# Side-chain changes in a nanobody designed against ribosomal protein bS6

Target, small ribosomal subunit protein bS6 from Cyanophyceae: MTVKRLYETMYILRPDLPDQEADAAIAKYQDFLVQQEAEEITIQHRGRRRLAYDIKGHREGIYIQLNYSAIPTTIEALERSMRLADDVIRYMTIKLEPEAVEESAEDIPDAEAPIEEVDTVVE

Starting nanobody: QVQLQESGGGLVQPGGSLRLSCAASGSTSSINSIGWYRQVPGKERELVATIATSGGKVFADSARGRFTISRGNAKNTVYLQMNNLKPEDTAVYYCWSFISSGGDYTTWGQGTQVTVSS

Co-folded model of the target and the binder:
């Protein structure tokens, strides 16, 4: 049995989605986490933000933050779903460390490198 | 089609509690999850809490620890218990549902006003 760990996924929706489509997309990913048995799921709608760079021809996006407890296969499935979706222009997941971790030799994760999760994502 | 009716909004003092109810009717077997969004004037709607048919729950970070969500026995009524209310919780609260039958979409209730003010 694999131990669940804390993760944070930030994803960005196209800014040109009608409100109902944006709401449905947000609902879909939270429902996806529930179906994958993620726990302690919280969500923060961070609003429309200007992007530092153009992503898929957009200069802004709708930022959504998910925090949850899950096993790694759940993250893989979530990101695959986002990678295949037309409405997500970028996503990034980080593993959250327990408080006060001295160091378990956790080097800078490759998450600092450019993220190339989907063929339509700039990066 | 699914229809949603909210009740339970009102005026409450900071630190107080309020319980919202949402009754669903119509094609309720098609609902994947049901719950609550809220909207402060001049801002976009934000999720507060949802509960899936499986019983899995999702909370906004601002609601975690203060709000709970539950279903009634018939699963067509959803309750949002809001405790330790703060002025920033003032908003119109909308019941909504997520349906994944024939395509993903959401549907909304008409909203109920919650005002937290001394």
């Amino acid at each position: 049995m694999t131990v669940k760990r804390l993760y944070e996924t930030m994803y960005i929706l196209r800014p040109d989605l009608p409100d109902q489509e944006a709401d449905a997309a947000i609902a879909k990913y939270q429902d996806f986490l529930v179906q994958q048995e993620a726990e302690e799921i919280t969500i923060q709608h961070r609003g429309r933000r200007r992007l530092a760079y153009d992503i898929k021809g957009h200069r802004e996006g709708i930022y959504i933050q998910l925090n949850y407890s899950a096993i790694p296969t759940t993250i893989e499935a979530l990101e695959r779903s986002m990678r295949l979706a037309d409405d997500v222009i970028r996503y990034m997941t980080i593993k959250l460390e327990p408080e006060a971790v001295e160091e378990s030799a956790e080097d800078i994760p490759d998450a600092e490198a450019p993220i190339e999760e989907v063929d339509t994502v700039v990066e | 089609q699914v229809q949603l009716q909210e009740s339970g909004g009102g005026l409450v003092q900071p630190g107080g509690s309020l319980r919202l109810s949402c009754a669903a009717s119509g094609s309720t077997s098609s609902i994947n999850s049901i719950g609550w969004y809220r909207q402060v004037p001049g801002k976009e709607r934000e999720l507060v809490a949802t509960i899936a048919t499986s019983g899995g729950k999702v909370f906004a970070d601002s609601a975690r620890g203060r709000f709970t969500i539950s279903r009634g026995n018939a699963k067509n009524t959803v309750y949002l218990q809001m405790n330790n209310l703060k002025p920033e919780d003032t908003a119109v609260y909308y019941c909504w549902s997520f349906i994944s039958s024939g395509g993903d979409y959401t549907t909304w209730g008409q909203g109920t006003q919650v005002t937290v003010s001394s």

The target site pairs a helical face (Q20, D23, A24, I26, A27, K28, Q30, D31, V34, Q35) with loop residue I41 and strand residues T42, I43, Q44, H45 and R48. Numbering is sequential along each chain, without an antibody scheme. All structures and binding outcomes here are predictions, with no affinity measurements behind them.

Initially, the binder's CDR3 meets the helix through W96, F98 and T106, while its CDR2 residues V58 and F59 and framework residues L47 and R64 meet target residues 41 to 43. Each variant is made from, and compared with, the best design so far, called the working design.

## 1. V to Y at position 58

With this CDR2 change, the modelled interface deteriorates sharply. The binder's V58 nestles against target Q30, I41 and I43, whereas the variant has no reliable placement. A tyrosine ring is probably too large for a spot that suits a compact hydrophobic side chain.

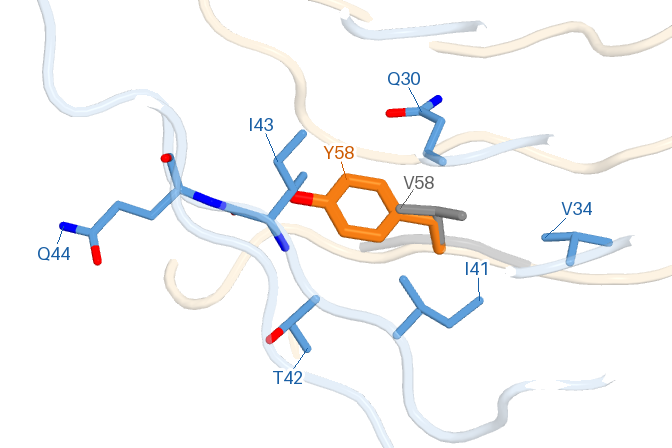
V to Y at position 58, overlaid on the earlier pose near target Q30, I41 and I43, with the old side chain gray, the new one orange and target residues blue. In every panel, a dashed line is a polar contact in that particular model; a bond that most other predictions lack is treated as absent in the text.

## 2. N to R at position 32 and S to A at position 100

The modelled interface improves, and this variant becomes the working design. In CDR1, N32 only grazes target D31, but the longer, positively charged arginine lies against it and forms a salt bridge. Position 100 in CDR3 makes no consistent contact before or after, and the binder's T106 loses a backbone hydrogen bond to target Q20. The salt bridge is the likelier source of the gain, although the changes are not separated here.

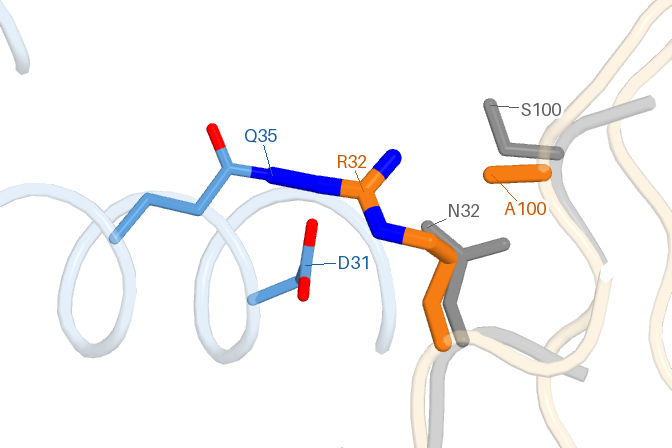
N to R at position 32 and S to A at position 100, with target D31 and Q35.

## 3. R to E at position 32 and T to Y at position 106

Together these changes make the modelled interface deteriorate severely, leaving no dependable pose. Glutamate replaces the salt-bridging arginine with a charge that should repel target D31. In CDR3, tyrosine adds bulk where T106 lightly brushes target D23 and A27. Either could contribute.

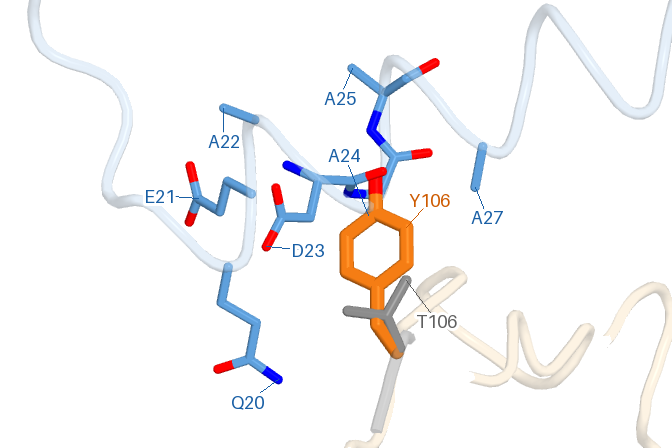
T to Y at position 106, overlaid on the earlier pose near target D23, A24 and A27.

## 4. A to T at position 52 and F to L at position 98

The modelled interface deteriorates greatly, and the binder's position becomes uncertain. In the working design, A52 in CDR2 rests on target V34, and F98 in CDR3 covers target A27 and D31. The variant may crowd the first contact while thinning the second.

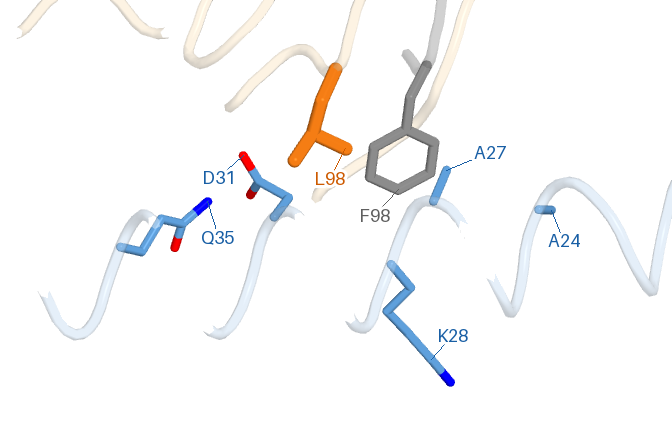
F to L at position 98, with target A27, K28 and D31.

## 5. R to N at position 32 and A to Y at position 52

A steep deterioration of the modelled interface follows, with no trustworthy pose. Neutral asparagine cannot keep the salt bridge to target D31, and tyrosine puts a large ring where a methyl group meets target V34. Both are plausible causes.

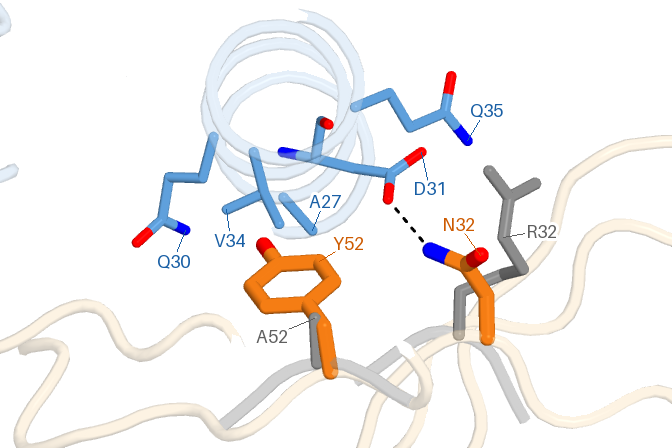
A to Y at position 52 and R to N at position 32, with target D31, V34 and Q35.

## 6. A to W at position 52 and G to W at position 56

With both CDR2 changes, the modelled interface deteriorates heavily. The binder's A52 sits against target V34 and G56 just reaches it, but the variant cannot be placed with confidence. Two tryptophans probably exceed the room available, and replacing glycine may also restrict the loop's backbone.

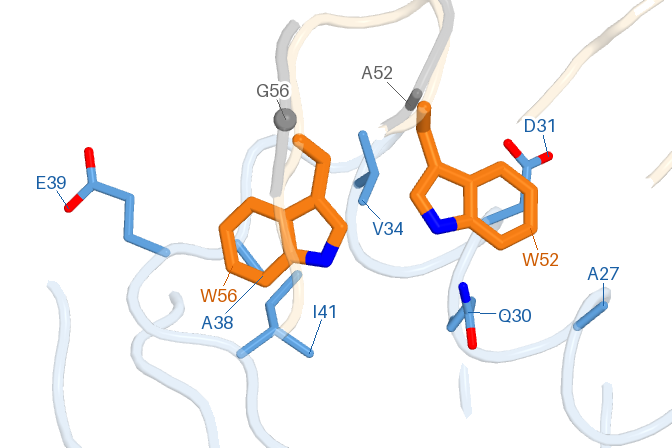
G to W at position 56 and A to W at position 52, overlaid on the earlier pose around target V34.

## 7. A to T at position 52

This change alone makes the modelled interface deteriorate, though less than in variant 4. Threonine still contacts target V34, as alanine does, but the pose shifts. The binder apparently has to move to accommodate even a small branched side chain, consistent with the results for tyrosine and tryptophan.

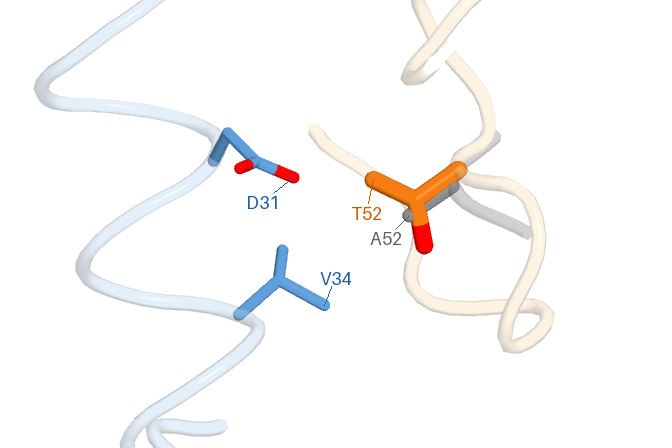
A to T at position 52, with target D31 and V34.

## 8. Y to H at position 105

Here the modelled interface improves, and H105 joins R32 and A100 in the working design. At this CDR3 position, tyrosine has no persistent target contact, and the smaller histidine only skims target A24. So faint a contact does not explain the gain.

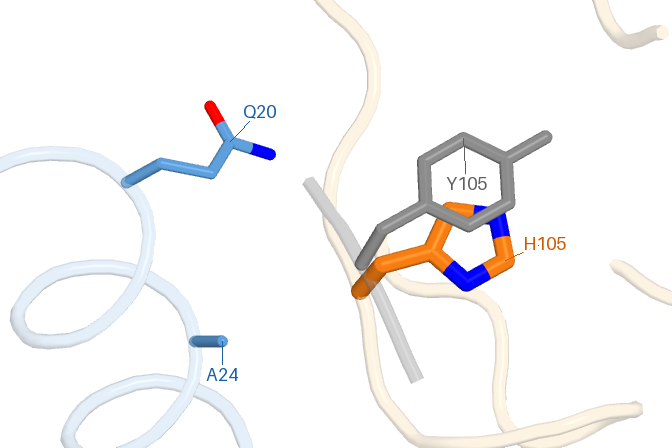
Y to H at position 105, with target Q20 and A24.

## 9. F to L at position 98 and T to P at position 106

The modelled interface deteriorates with this CDR3 pair. The binder's F98 spans target A27, K28 and D31, while leucine retains only D31. Proline keeps threonine's contact with target A24, and the binder's H105 gains packing and a hydrogen bond with target E21. Reduced coverage of the helix may outweigh that addition, although proline's backbone constraint could also matter.

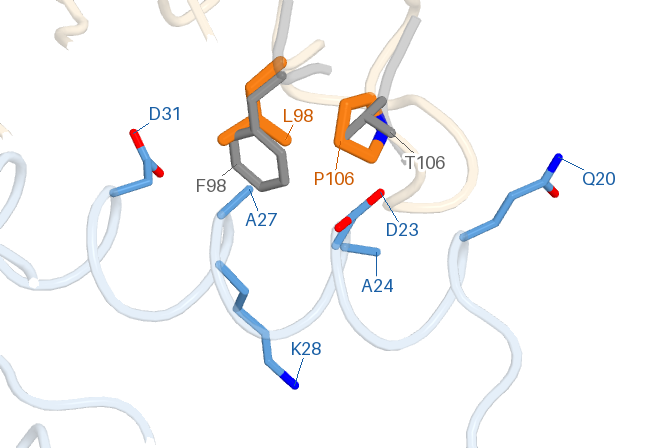
F to L at position 98 and T to P at position 106, with target A24, A27, K28 and D31.

## 10. R to Q at position 32 and F to Q at position 98

The two glutamines bring a major deterioration of the modelled interface and no credible pose. In the working design, R32 now lies along target Q35 as well as pairing with D31, and F98 covers target A27, K28 and D31. Glutamine supplies neither the charge nor the broad nonpolar face, so both contacts around D31 probably suffer.

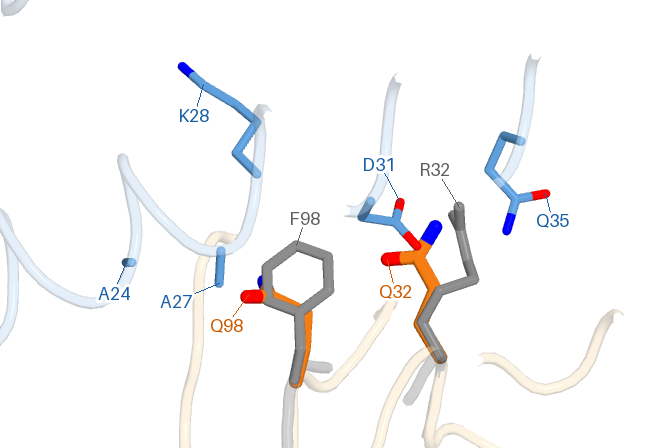
F to Q at position 98 and R to Q at position 32, overlaid on the earlier pose near target A27, K28, D31 and Q35.

## 11. R to N at position 32 and F to I at position 59

The modelled interface deteriorates markedly, and no pose is well supported. Asparagine removes the charge facing target D31. The binder's F59 in CDR2 forms backbone-to-backbone hydrogen bonds with target I41 and I43, which isoleucine could in principle also make, so its share of the loss is unclear.

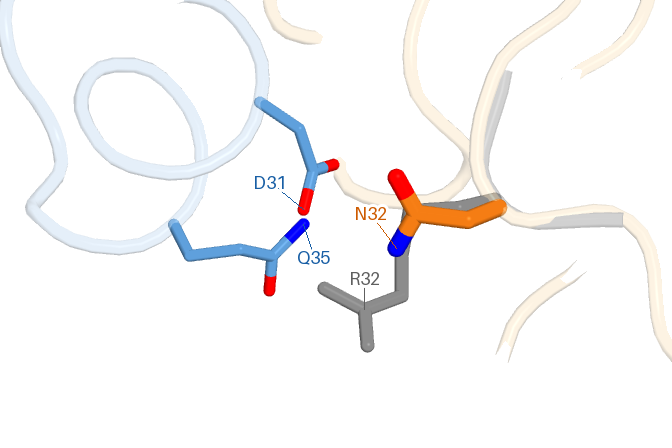
R to N at position 32, overlaid on the earlier pose beside target D31 and Q35.

## 12. R to N at position 32

Restoring the starting residue alone makes the modelled interface deteriorate sharply. The salt bridge to target D31 and the packing along Q35 give way to a marginal touch on D31. This isolates position 32 and suggests that arginine's charge and reach account for much of the gain in variant 2.

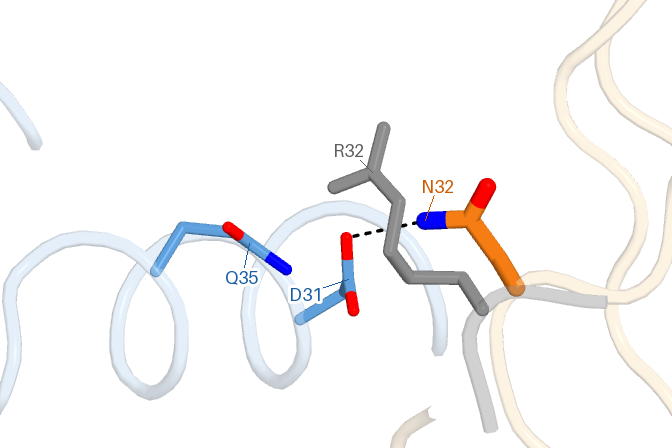
R to N at position 32, with target D31 and Q35.

## 13. R to G at position 32 and V to P at position 58

For this pair, the deterioration of the modelled interface is large, and the placement is unresolved. Glycine leaves no side chain to reach target D31 or Q35. Proline replaces the valine that fits against target Q30, I41 and I43, and may distort the backbone beside the binder's F59 hydrogen bonds.

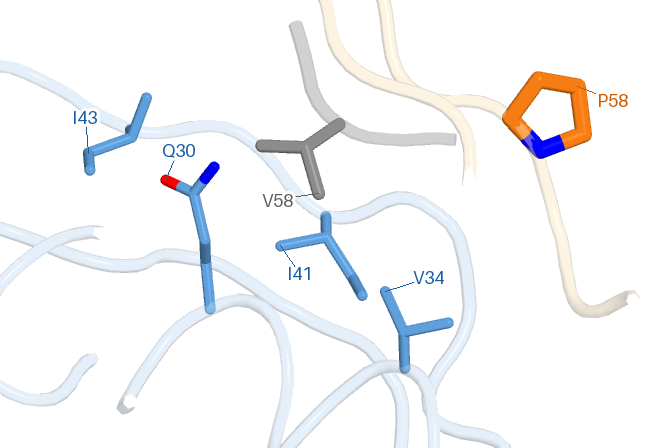
V to P at position 58, overlaid on the earlier pose near target Q30, I41 and I43.

## 14. F to W at position 59 and F to M at position 98

The modelled interface deteriorates substantially. W59 preserves the backbone hydrogen bonds to target I41 and I43, while M98 keeps target A27 and D31 but loses K28. Flexible methionine may cover the helix less well than a flat ring, and tryptophan's bulk may carry its own cost. The modest difference in contacts does not fully explain so large a loss.

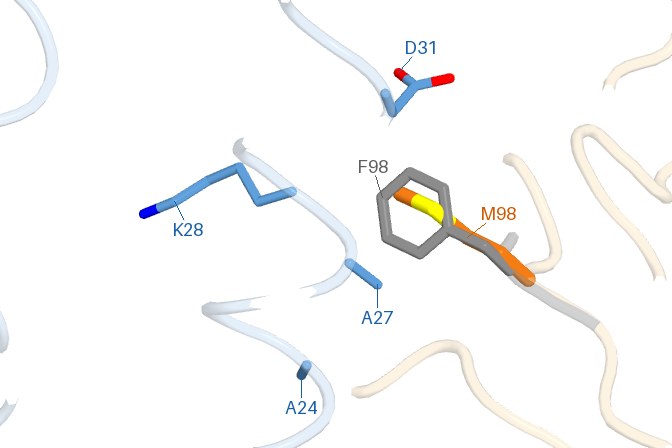
F to M at position 98, with target A27, K28 and D31.

## 15. D to P at position 104 and T to I at position 106

With these CDR3 changes the modelled interface improves, and both enter the working design. D104 only brushes target A24 and K28, whereas proline settles against K28. Isoleucine extends threonine's contact with target A24 to include D23 and A27. Nonpolar side chains plausibly suit this alanine-rich face, and proline may steady the loop, but neither change is tested alone.

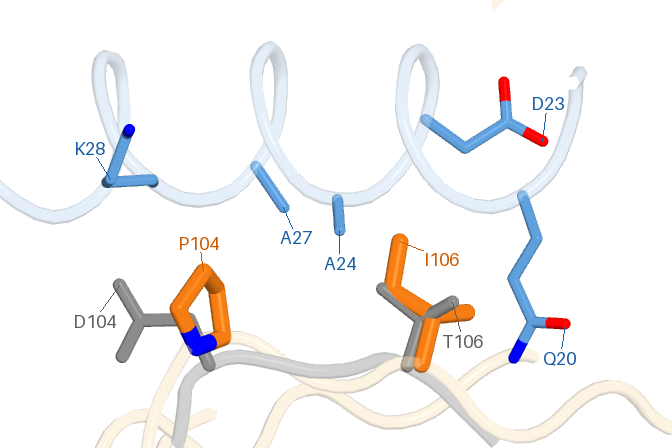
T to I at position 106 and D to P at position 104, with target D23, A24, A27 and K28.

## 16. R to N at position 32

On the updated working design, this reversion again makes the modelled interface deteriorate severely. Asparagine scarcely reaches target D31 and Q35, the salt bridge disappears, and the binder's T50 in CDR2 loses its hydrogen bond to target Q30. The added CDR3 packing evidently does not compensate for losing arginine.

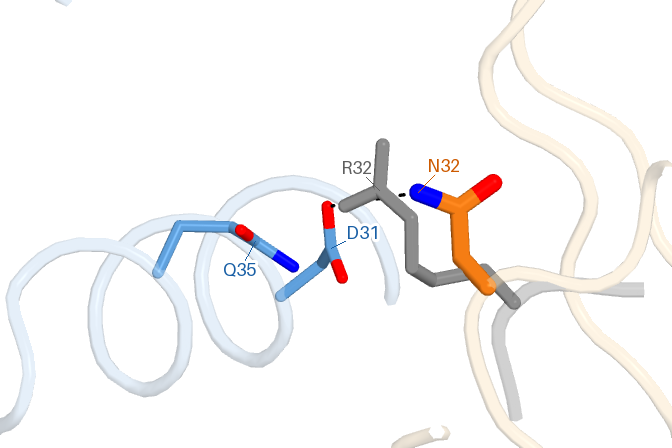
R to N at position 32, shown with target D31 and Q35.

## The best design and what the predictions favor

Variant 15 is the best overall, carrying R32, A100, P104, H105 and I106. Its modelled interface is confidently predicted and greatly improved over the start.

Final nanobody: QVQLQESGGGLVQPGGSLRLSCAASGSTSSIRSIGWYRQVPGKERELVATIATSGGKVFADSARGRFTISRGNAKNTVYLQMNNLKPEDTAVYYCWSFIASGGPHITWGQGTQVTVSS

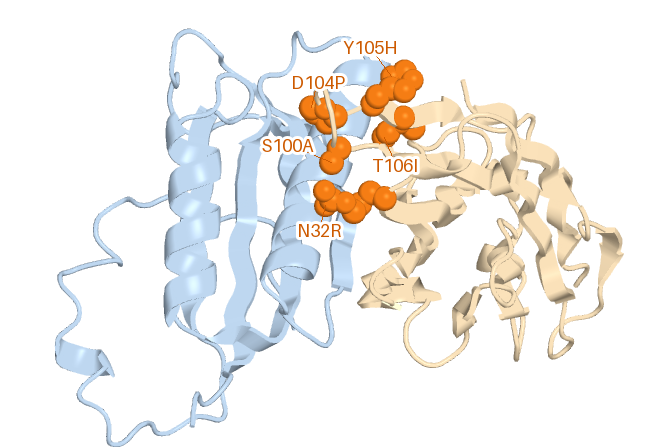
The whole final complex, with the target pale blue, the binder pale orange and side chains that differ from the start as orange spheres.

The predictions most clearly favor a long, positively charged side chain at binder position 32, where arginine pairs with target D31 and lies along Q35. Along the same helix, they favor the aromatic F98 over target A27, K28 and D31, and the nonpolar pair P104 and I106 against D23, A24, A27 and K28. The binder's W96 and W108 add packing on target A27 and D23 respectively, but are not varied. Histidine is preferred to tyrosine at binder position 105 for reasons that remain unclear.

On the CDR2 side, the predictions favor a small A52 against target V34 and a compact, hydrophobic V58 against Q30, I41 and I43. The binder's F59 and D61 make backbone hydrogen bonds to the target at I43, with F59 also bonding to I41. Its T50 hydrogen-bonds to target Q30, while L47 and R64 rest on target I43 and T42.

The predictions argue against neutral or acidic replacements at binder position 32, anything larger than alanine at 52, and tyrosine at 58. Replacing F98 or F59, or introducing W56, P58, Y106 or P106, also accompanies poorer modelled interfaces, though only in combination with other changes.